# Editing a minibinder against a bacterial MaoC-like domain-containing protein

Target sequence: MSGDAITQAAGSAPGNAYYFDELKVGQVAQYVREVTDADIKAFAEVSGDHNPVHLDEAFAAEHTPFGGCIAHGLLSASYISTVVGTILPGPGSIYINQSLKFRAPVRVGDVVTTEAEVMELIEKRGFVQFATRCLVNGKVVLEGEATLMPPKR

Starting binder sequence: SKNLAGQQKKAEEIKEILEDMGAEDEMLADLIKEVIQKLENGDSRKKAIKQLENIAEVSPEEDRPYVEKMVEVAKQ

Computed backbone of the complex, before any changes:
């Protein structure tokens, strides 16, 4: 086990890329971001997902078990793309597939820690498989797996 | 003050029902804990009742009677 965990905060520049032969099982990278109301509104605008459970407090309180608005699950999932696309393996990485399970809601003001850990290196195709998760206050709110192709030399 | 004490008593009763329920669904249990906190803090009882009603509707069959009992406690 050769690498320390790499943690980046919102607004950091992308790191250097890791090629396939530089990756090792057990490598971990993290991205930390507080979810703001502006973030949710921007995500709704760019995605087109204006579901009122995310934007209309009265609607969310009346019609959902959440008692108020929650962030888009895919907003949190998008932070996984930040980790794998800018940190580990980093720039030039290509998404192959991904699974997501949403375990708990994320709300405005939550600080989301997103983590990807290298679980398997698949030499035949040059793919890396990650365990991925998002946490709020140490509790998993989103988990899954991601397979990517690291950048080429 | 009197409303707060009444809501805190309801919160205690709902907490006991949650313990008896033994829900395996962590999200369900966490949402109910949010309602308990609202009642403990003296937040709107009307909103707490509505949230519990919505939780009951999405609850698994084995859990739903417990959540419905929580609704009745909150309404008293």
């Amino acid at each position: 086990m050769s690498g320390d965990a790499i943690t980046q905060a919102a607004g950091s520049a992308p790191g250097n890329a890791y090629y396939f032969d530089e990756l090792k099982v057990g490598q971990v990278a993290q991205y930390v971001r507080e979810v703001t109301d502006a973030d949710i509104k921007a995500f709704a605008e760019v995605s087109g997902d204006h579901n009122p459970v995310h934007l209309d407090e009265a609607f969310a309180a009346e019609h959902t078990p959440f008692g108020g608005c929650i962030a888009h699950g895919l907003l949190s999932a998008s932070y996984i793309s930040t980790v794998v696309g800018t940190i580990l393996p980093g720039p030039g990485s290509i998404y192959i597939n991904q699974s997501l399970k949403f375990r708990a809601p994320v709300r405005v003001g939550d600080v989301v820690t997103t983590e990807a850990e290298v679980m398997e290196l698949i030499e035949k195709r040059g793919f890396v498989q990650f365990a991925t998760r998002c946490l709020v206050n140490g509790k998993v709110v989103l988990e899954g797996e991601a397979t990517l192709m690291p950048p080429k030399r | 003050s009197k409303n707060l004490a009444g809501q805190q008593k309801k919160a205690e009763e709902i907490k006991e029902i949650l313990e008896d329920m033994g829900a395996e669904d962590e999200m369900l249990a966490d949402l109910i804990k949010e309602v308990i906190q609202k009642l403990e803090n003296g937040d709107s009882r009307k909103k707490a009742i509505k949230q519990l009603e919505n939780i009951a509707e999405v609850s698994p069959e084995e859990d739903r009677p417990y959540v419905e009992k929580m609704v009745e406690v909150a309404k008293q």

The site on the MaoC-like protein centred on a loop, Thr64 to Gly67, and a second stretch, Phe102 to Arg107, with target Glu62 and Lys139 nearby. The 76-residue binder met it with helices 2 and 3. Nothing was measured at the bench: all structures were predicted, and each effect was judged from the computed interface.

Each variant was built from the best design so far, called the reference, and compared with it. Edited residues always belong to the binder, and their partners are marked as the target's.

## 1. p.Glu26Asp/p.Lys50Arg/p.Asn54Asp/p.Val58Thr

Glu26 and Lys50 formed salt bridges with target Arg103 and Glu62, respectively. Asn54 hydrogen-bonded to the backbone of target Glu62 and Thr64, and Val58 rested on target Pro65. The edits were expected to reduce affinity greatly, and no reliable binding arrangement emerged. Aspartate lacks asparagine's hydrogen-bond donor, which may have mattered.

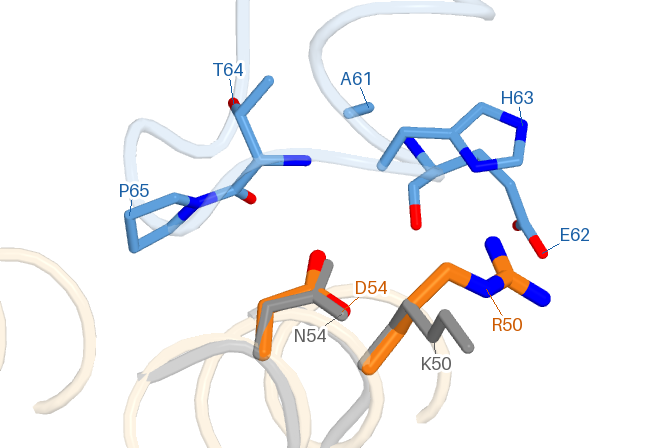
Edits p.Asn54Asp/p.Lys50Arg on the reference pose near target Glu62 and Thr64, with old side chains gray, new ones orange and target residues blue. These views use one predicted model apiece and draw its polar contacts as dashes; the text counts only contacts that most of the models share.

## 2. p.Asp30Trp/p.Lys38Leu/p.Asn54His

Asp30 paired with target Lys139, Lys38 grazed target Gly67, and Asn54 held the target backbone. Expected affinity fell steeply, leaving the binder's placement uncertain. The rings at 30 and 54 may have been too bulky for sites occupied by short polar groups.

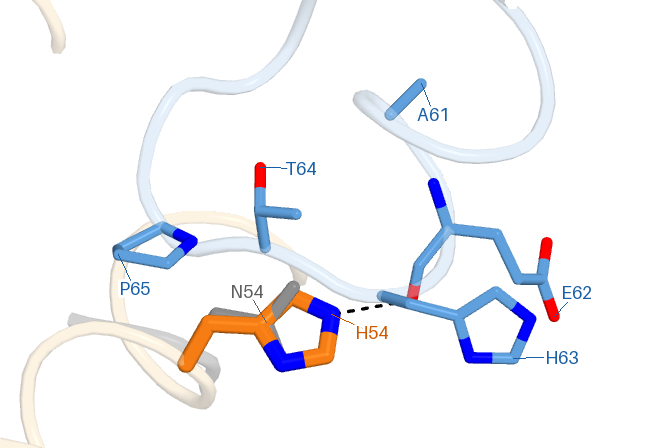
Edit p.Asn54His beside target Ala61 to Pro65.

## 3. p.Glu34Gln/p.Lys38Arg/p.Lys50Arg/p.Ile55Met

Glu34 paired with target Arg107 and Lys50 with target Glu62. Lys38 skimmed target Gly67, while Ile55 lay against target Pro65. This combination was expected to reduce affinity.

Gln34 made a hydrogen bond in place of the salt bridge, and Arg38 and Met55 preserved the earlier contacts. Arg50 and the unedited Gln51 gained hydrogen bonds to the backbone of target Glu62 and Phe66, respectively. Losing the charge at 34, or the shape of isoleucine at 55, perhaps outweighed those gains.

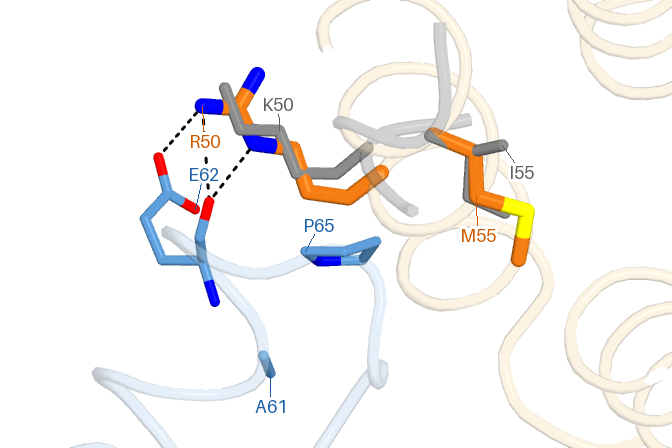
Edits p.Lys50Arg/p.Ile55Met with target Ala61, Glu62 and Pro65.

## 4. p.Leu31Ile/p.Glu34Phe/p.Lys50Tyr/p.Asn54Thr

Leu31 nestled against target Pro65 and Phe66, while Glu34 and Lys50 supplied salt bridges and Asn54 bonded to the target backbone. A large reduction in affinity was predicted, with no dependable model of the complex. Aromatic replacements could not form those salt bridges, a plausible part of the cost.

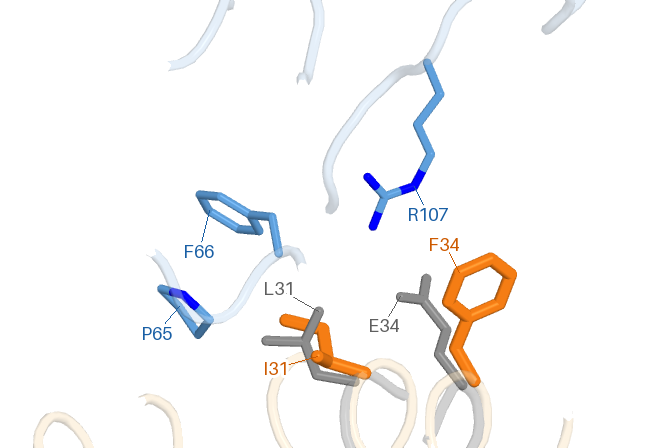
Edits p.Glu34Phe/p.Leu31Ile on the reference pose, with target Pro65, Phe66 and Arg107.

## 5. p.Met27Asp/p.Leu31Tyr/p.Gln51His/p.Val58Leu

Met27 touched target Arg103. Leu31 and Val58 contacted target Pro65, whose backbone hydrogen-bonded with binder Gln51. Together, the edits were expected to reduce affinity sharply. The new contacts were unresolved, but larger side chains may have crowded the proline, and Asp27 put charge where a nonpolar chain had been.

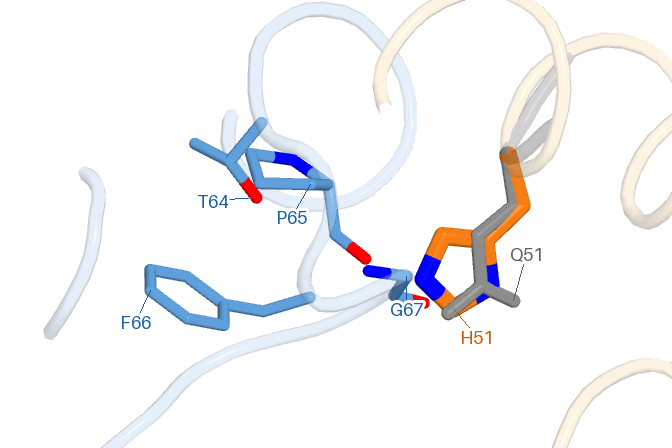
Edit p.Gln51His on the reference pose, beside target Thr64 to Gly67.

## 6. p.Glu26Ser/p.Leu31Arg/p.Glu34Phe/p.Asn54Asp

Glu26 and Glu34 paired with target Arg103 and Arg107, while Leu31 and Asn54 engaged the target's Pro65 loop. Predicted affinity dropped far below the reference, and the binder could not be placed reliably. Arginine probably suited the nonpolar setting of position 31 poorly.

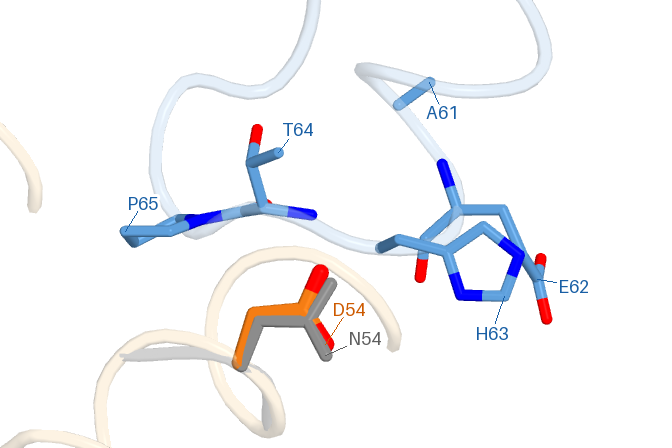
Edit p.Asn54Asp on the reference pose, near target Glu62 and Thr64.

## 7. p.Leu31Phe/p.Gln51Asp/p.Asn54Asp

Leu31 covered target Pro65 and Phe66, and the amides of Gln51 and Asn54 bonded to nearby target backbone. The expected loss of affinity was large. No trustworthy geometry resulted, possibly because carboxylates cannot donate hydrogen bonds to backbone carbonyls.

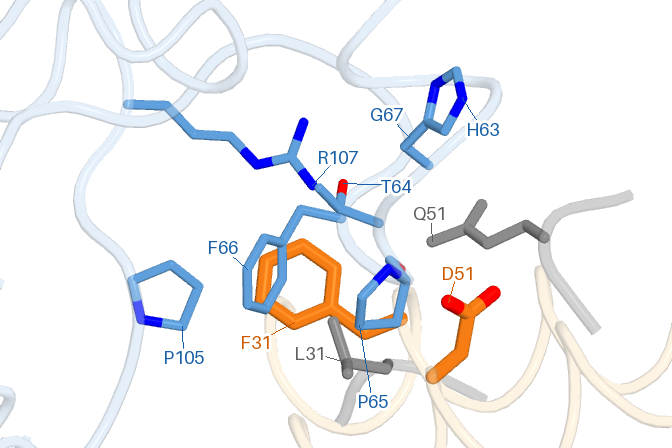
Edits p.Leu31Phe/p.Gln51Asp among target Pro65, Phe66, Gly67 and Pro105.

## 8. p.Glu26Lys/p.Lys50Ala/p.Gln51Lys/p.Asn54Glu

Glu26 and Lys50 complemented the charges of target Arg103 and Glu62, while Gln51 and Asn54 recognized target backbone. These edits were expected to reduce affinity severely, and the docking became uncertain. Likely contributors included the loss of both neutral amides and a positive charge facing target Arg103.

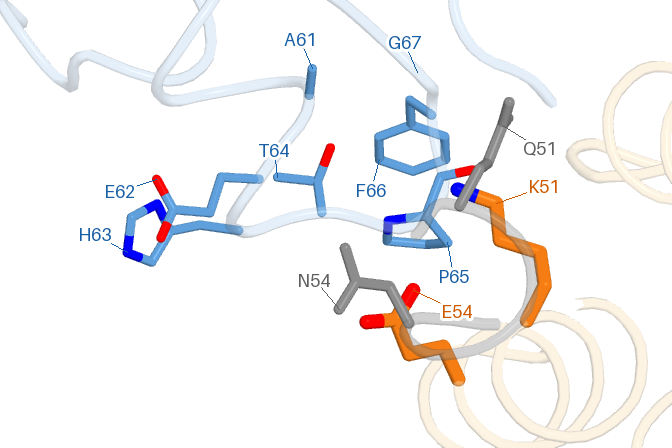
Edits p.Asn54Glu/p.Gln51Lys along target Ala61 to Gly67.

## 9. p.Leu31Val/p.Glu34Leu/p.Lys50Phe/p.Ile55Thr

Leu31 and Ile55 both leaned on target Pro65, and Glu34 and Lys50 bridged to target Arg107 and Glu62. Much lower affinity was predicted, without a settled interface. Smaller side chains may have loosened the fit around the proline just as the charge pairs were removed.

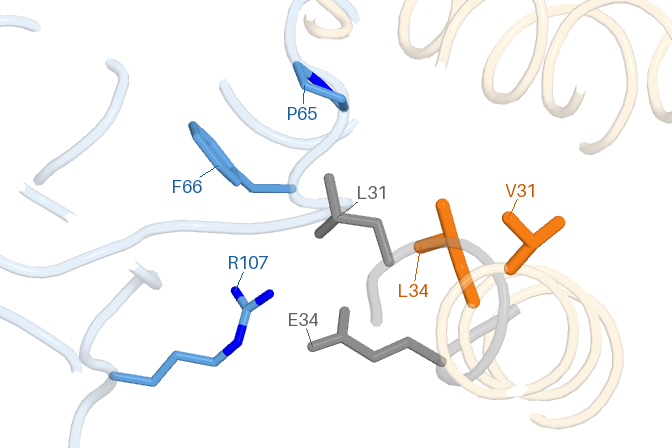
Edits p.Leu31Val/p.Glu34Leu on the reference pose, with target Pro65, Phe66 and Arg107.

## 10. p.Leu18Tyr/p.Glu26Ala/p.Lys33Glu/p.Glu40Lys

Glu26 formed a salt bridge with target Arg103, whereas Leu18, Lys33 and Glu40 had no persistent target partner. The edits were expected to enhance affinity greatly, and this variant became the reference.

Ala26 sat against target Arg103, and Glu33 paired with target Lys139. The unedited Met27 extended its contacts to target Phe102, Ala104 and Pro105, while binder Tyr18 and Lys40 stayed out of steady contact. Charge reversal at 33 plausibly added attraction, and the smaller residue at 26 may have let helix 2 settle closer, although neither edit was tested alone.

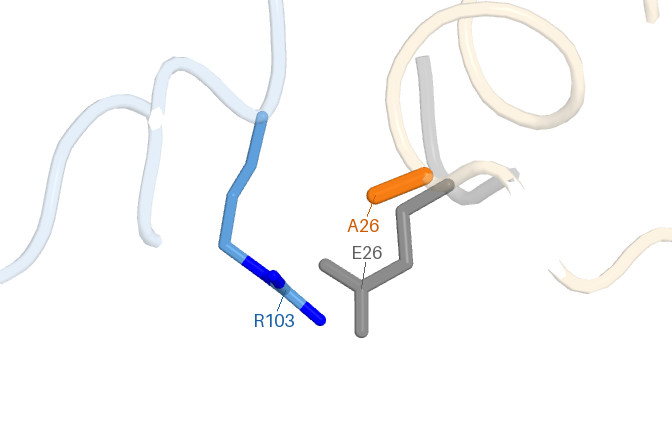
Edit p.Glu26Ala beside target Arg103, with the old binder laid onto the new pose.

## 11. p.Glu33Arg/p.Glu34Gln/p.Lys50Ile/p.Gln51Lys

Glu33, Glu34 and Lys50 paired with target Lys139, Arg107 and Glu62, respectively. Gln51 now bonded to the backbone of target Pro65 and Phe66. Affinity was expected to fall heavily, and no clear binding mode remained. The edits probably spoiled the charge match across the site.

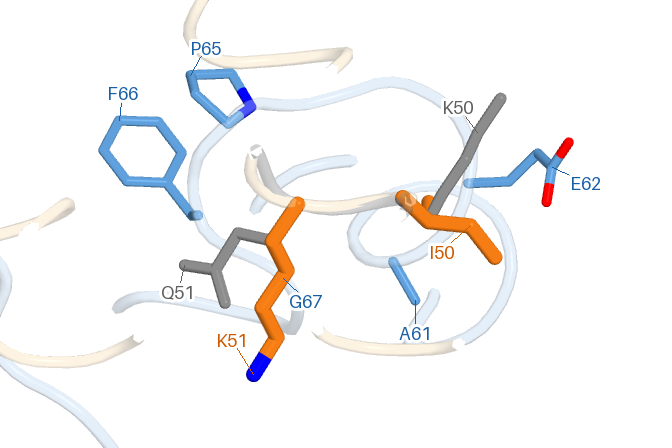
Edits p.Gln51Lys/p.Lys50Ile on the reference pose, with target Glu62, Pro65 and Phe66.

## 12. p.Met27Ile/p.Glu34Val/p.Gln51Lys/p.Ile55Val

Met27 lay along target Phe102 to Pro105, Glu34 paired with target Arg107, and Gln51 and Ile55 met target Pro65. The prediction was a major reduction in affinity, with contacts too uncertain to read. Branched isoleucine may have followed the surface less well than flexible methionine, compounding the lost charge at 34.

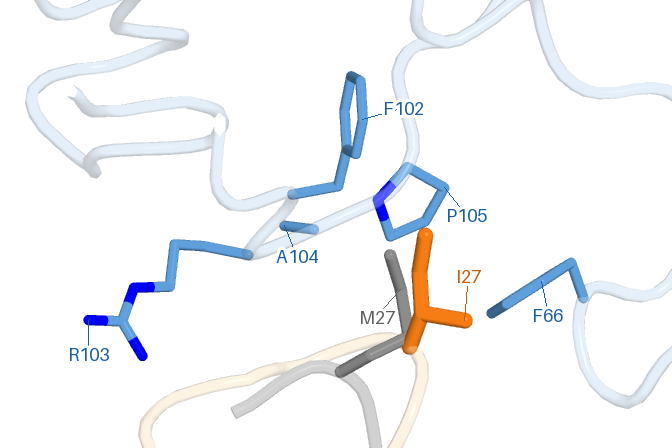
Edit p.Met27Ile with target Phe66 and Phe102 to Pro105.

## 13. p.Met27Gln/p.Asp30Glu/p.Gln51Val/p.Ile55His

Met27 and Asp30 touched target Ala104, with Asp30 also bridging to target Lys139. Gln51 and Ile55 held the target's Pro65 loop. This set was expected to reduce affinity substantially and gave no credible placement. Valine's inability to hydrogen-bond through its side chain, and added polarity at 27 and 55, were possible causes.

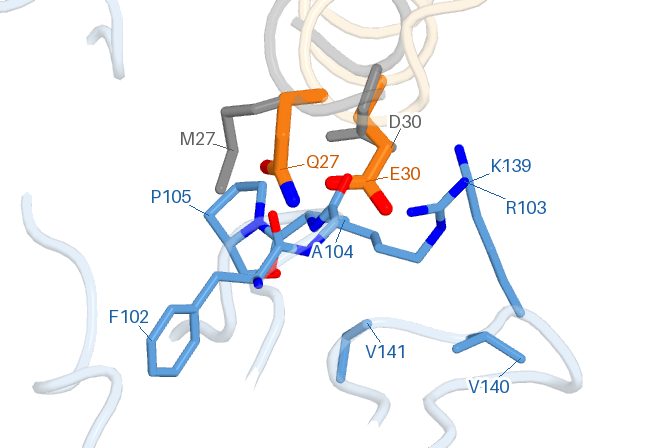
Edits p.Met27Gln/p.Asp30Glu on the reference pose, near target Phe102 to Pro105 and Lys139.

## 14. p.Met27Phe/p.Glu33Asn/p.Glu34Pro

Met27 spanned target Phe102 to Pro105, while Glu33 and Glu34 attracted target Lys139 and Arg107. Expected affinity declined sharply, and the complex was poorly defined. Besides the removal of both acids, proline may have distorted helix 2.

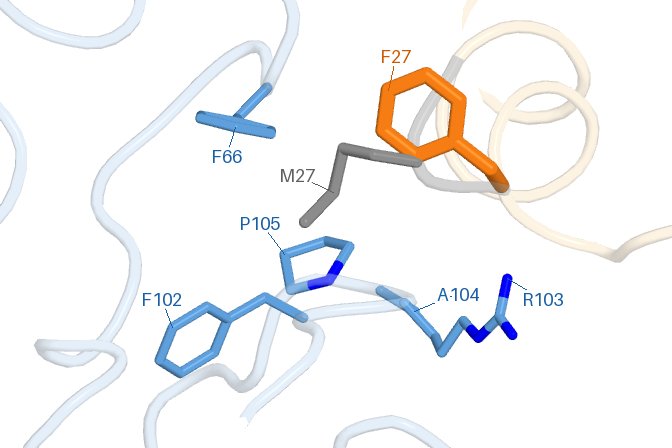
Edit p.Met27Phe beside target Phe66 and Phe102 to Pro105.

## 15. p.Asp30Ser/p.Lys50Arg/p.Glu62Lys

Asp30 touched target Ala104 and paired with target Lys139, and Lys50 paired with target Glu62. The binder's own Glu62, in helix 4, made no lasting target contact. The combination was expected to enhance affinity and was carried forward as the reference.

Ser30 stayed against target Ala104 and hydrogen-bonded to target Lys139. Arg50 kept the salt bridge and added a bond to the backbone of target Glu62, while binder Lys62 remained uninvolved. With Glu33 already serving the target lysine, an acid at 30 was perhaps dispensable. Arg50 may have helped, but it had not been enough in variant 3.

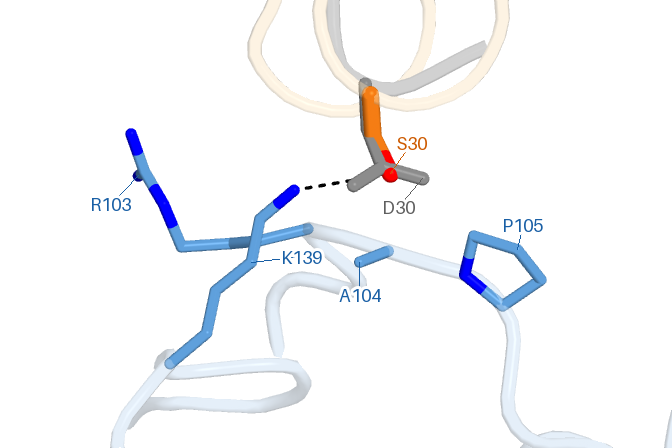
Edit p.Asp30Ser with target Arg103 to Pro105 and Lys139.

## 16. p.Leu31Tyr/p.Glu34Asp/p.Lys38Arg/p.Asn54Arg

Leu31 contacted target Pro65, Phe66 and Pro105, and Glu34 paired with target Arg107. Lys38 brushed target Gly67, and Asn54 bonded to the backbone of target Glu62 and Thr64. The edits were expected to reduce affinity by a wide margin.

Asp34 retained the salt bridge, but Tyr31 lost target Pro105, and Arg38 brought positive charge near target Arg107. Arg54 touched target His63 but lacked the bond to target Thr64. Ser30 and Arg50 also lost their hydrogen bonds to target Lys139 and the Glu62 backbone, suggesting that bulk and repulsion had shifted the interface.

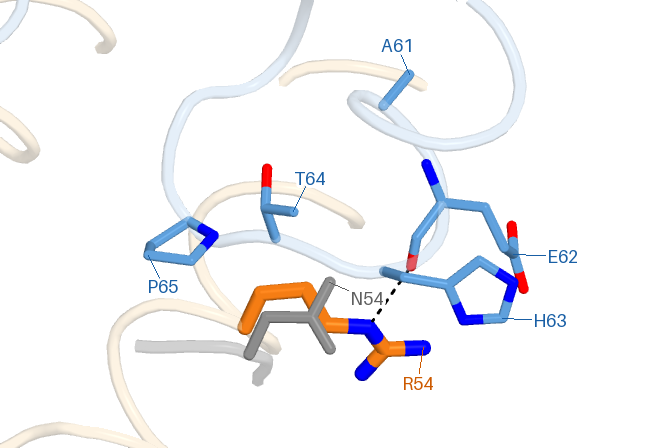
Edit p.Asn54Arg along target Ala61 to Pro65.

## 17. p.Gln8Glu/p.Ser30Asp/p.Val35Ala/p.Val58Phe

Ser30 contacted target Ala104 and Lys139, and Val58 touched target Pro65. Gln8 and Val35 had no regular target partner. A reduction in affinity was expected.

Asp30 regained its salt bridge to target Lys139, but Glu33 lost its own, hinting at competition, although the two had coexisted in variant 10. Phe58 still touched target Pro65, while Gln51 lost its hold on target Phe66, perhaps because packing had changed at 35 or 58.

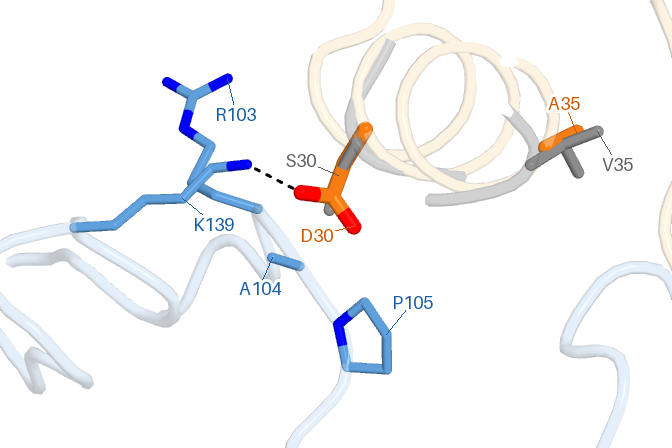
Edits p.Ser30Asp/p.Val35Ala with target Arg103 to Pro105 and Lys139.

## 18. p.Glu34Pro/p.Arg50Met/p.Gln51Ser/p.Asn54Gln

Glu34 and Arg50 paired with target Arg107 and Glu62, while Gln51 and Asn54 gripped the target backbone. Predicted affinity was greatly reduced, and the binder's position was left in doubt. A proline within a helix, missing charges and altered side-chain reach could each have contributed.

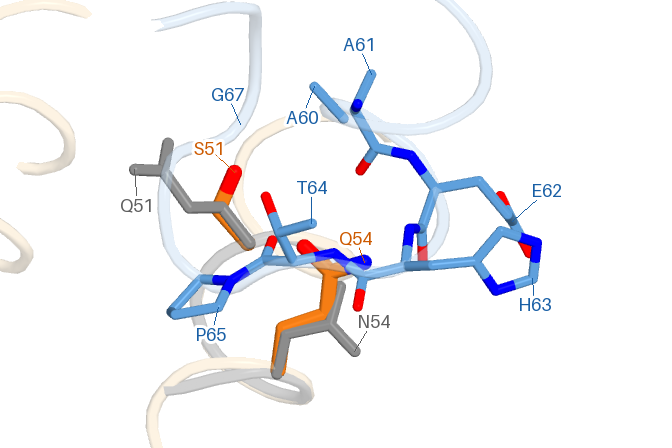
Edits p.Asn54Gln/p.Gln51Ser on the reference pose, with target Glu62, Thr64, Pro65 and Gly67.

## What the target wants from a binder

Variant 15 was the best design, with a confidently modelled interface. Its accumulated edits, p.Leu18Tyr/p.Glu26Ala/p.Asp30Ser/p.Lys33Glu/p.Glu40Lys/p.Lys50Arg/p.Glu62Lys, were expected to enhance affinity greatly over the start.

Final binder sequence: SKNLAGQQKKAEEIKEIYEDMGAEDAMLASLIEEVIQKLKNGDSRKKAIRQLENIAEVSPEKDRPYVEKMVEVAKQ

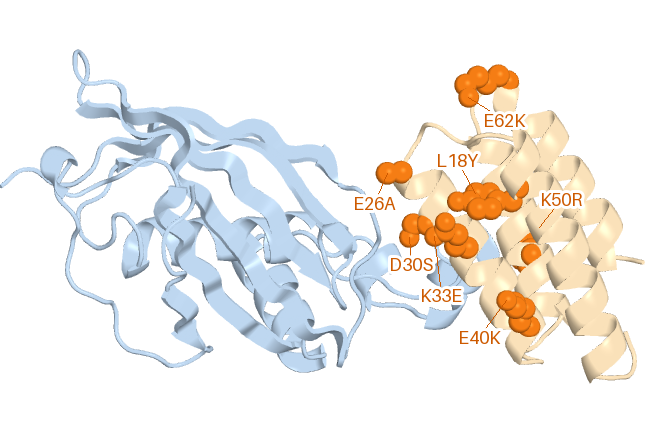
The final complex, with the target pale blue, the binder pale orange and side chains that differ from the start as orange spheres.

The predictions favored a nonpolar centre of moderate size: Leu31, Ile55 and Val58 around target Pro65, and Met27 along target Phe102 to Pro105, with a main-chain hydrogen bond to target Arg103. They also favored the neutral amides Gln51 and Asn54 for bonding to the backbone in and beside the target's Pro65 loop.

Around this centre, the preferred design placed acids at 33 and 34 opposite target Lys139 and Arg107, a basic residue at 50 opposite target Glu62, and small side chains at 26 and 30.

The predictions disfavored variants that replaced Met27, Leu31, Gln51 or Asn54, removed the acid at 34, put proline in helix 2, or brought positive charge toward the target's basic residues. Because edits always came in groups, these preferences remained inferences about individual positions.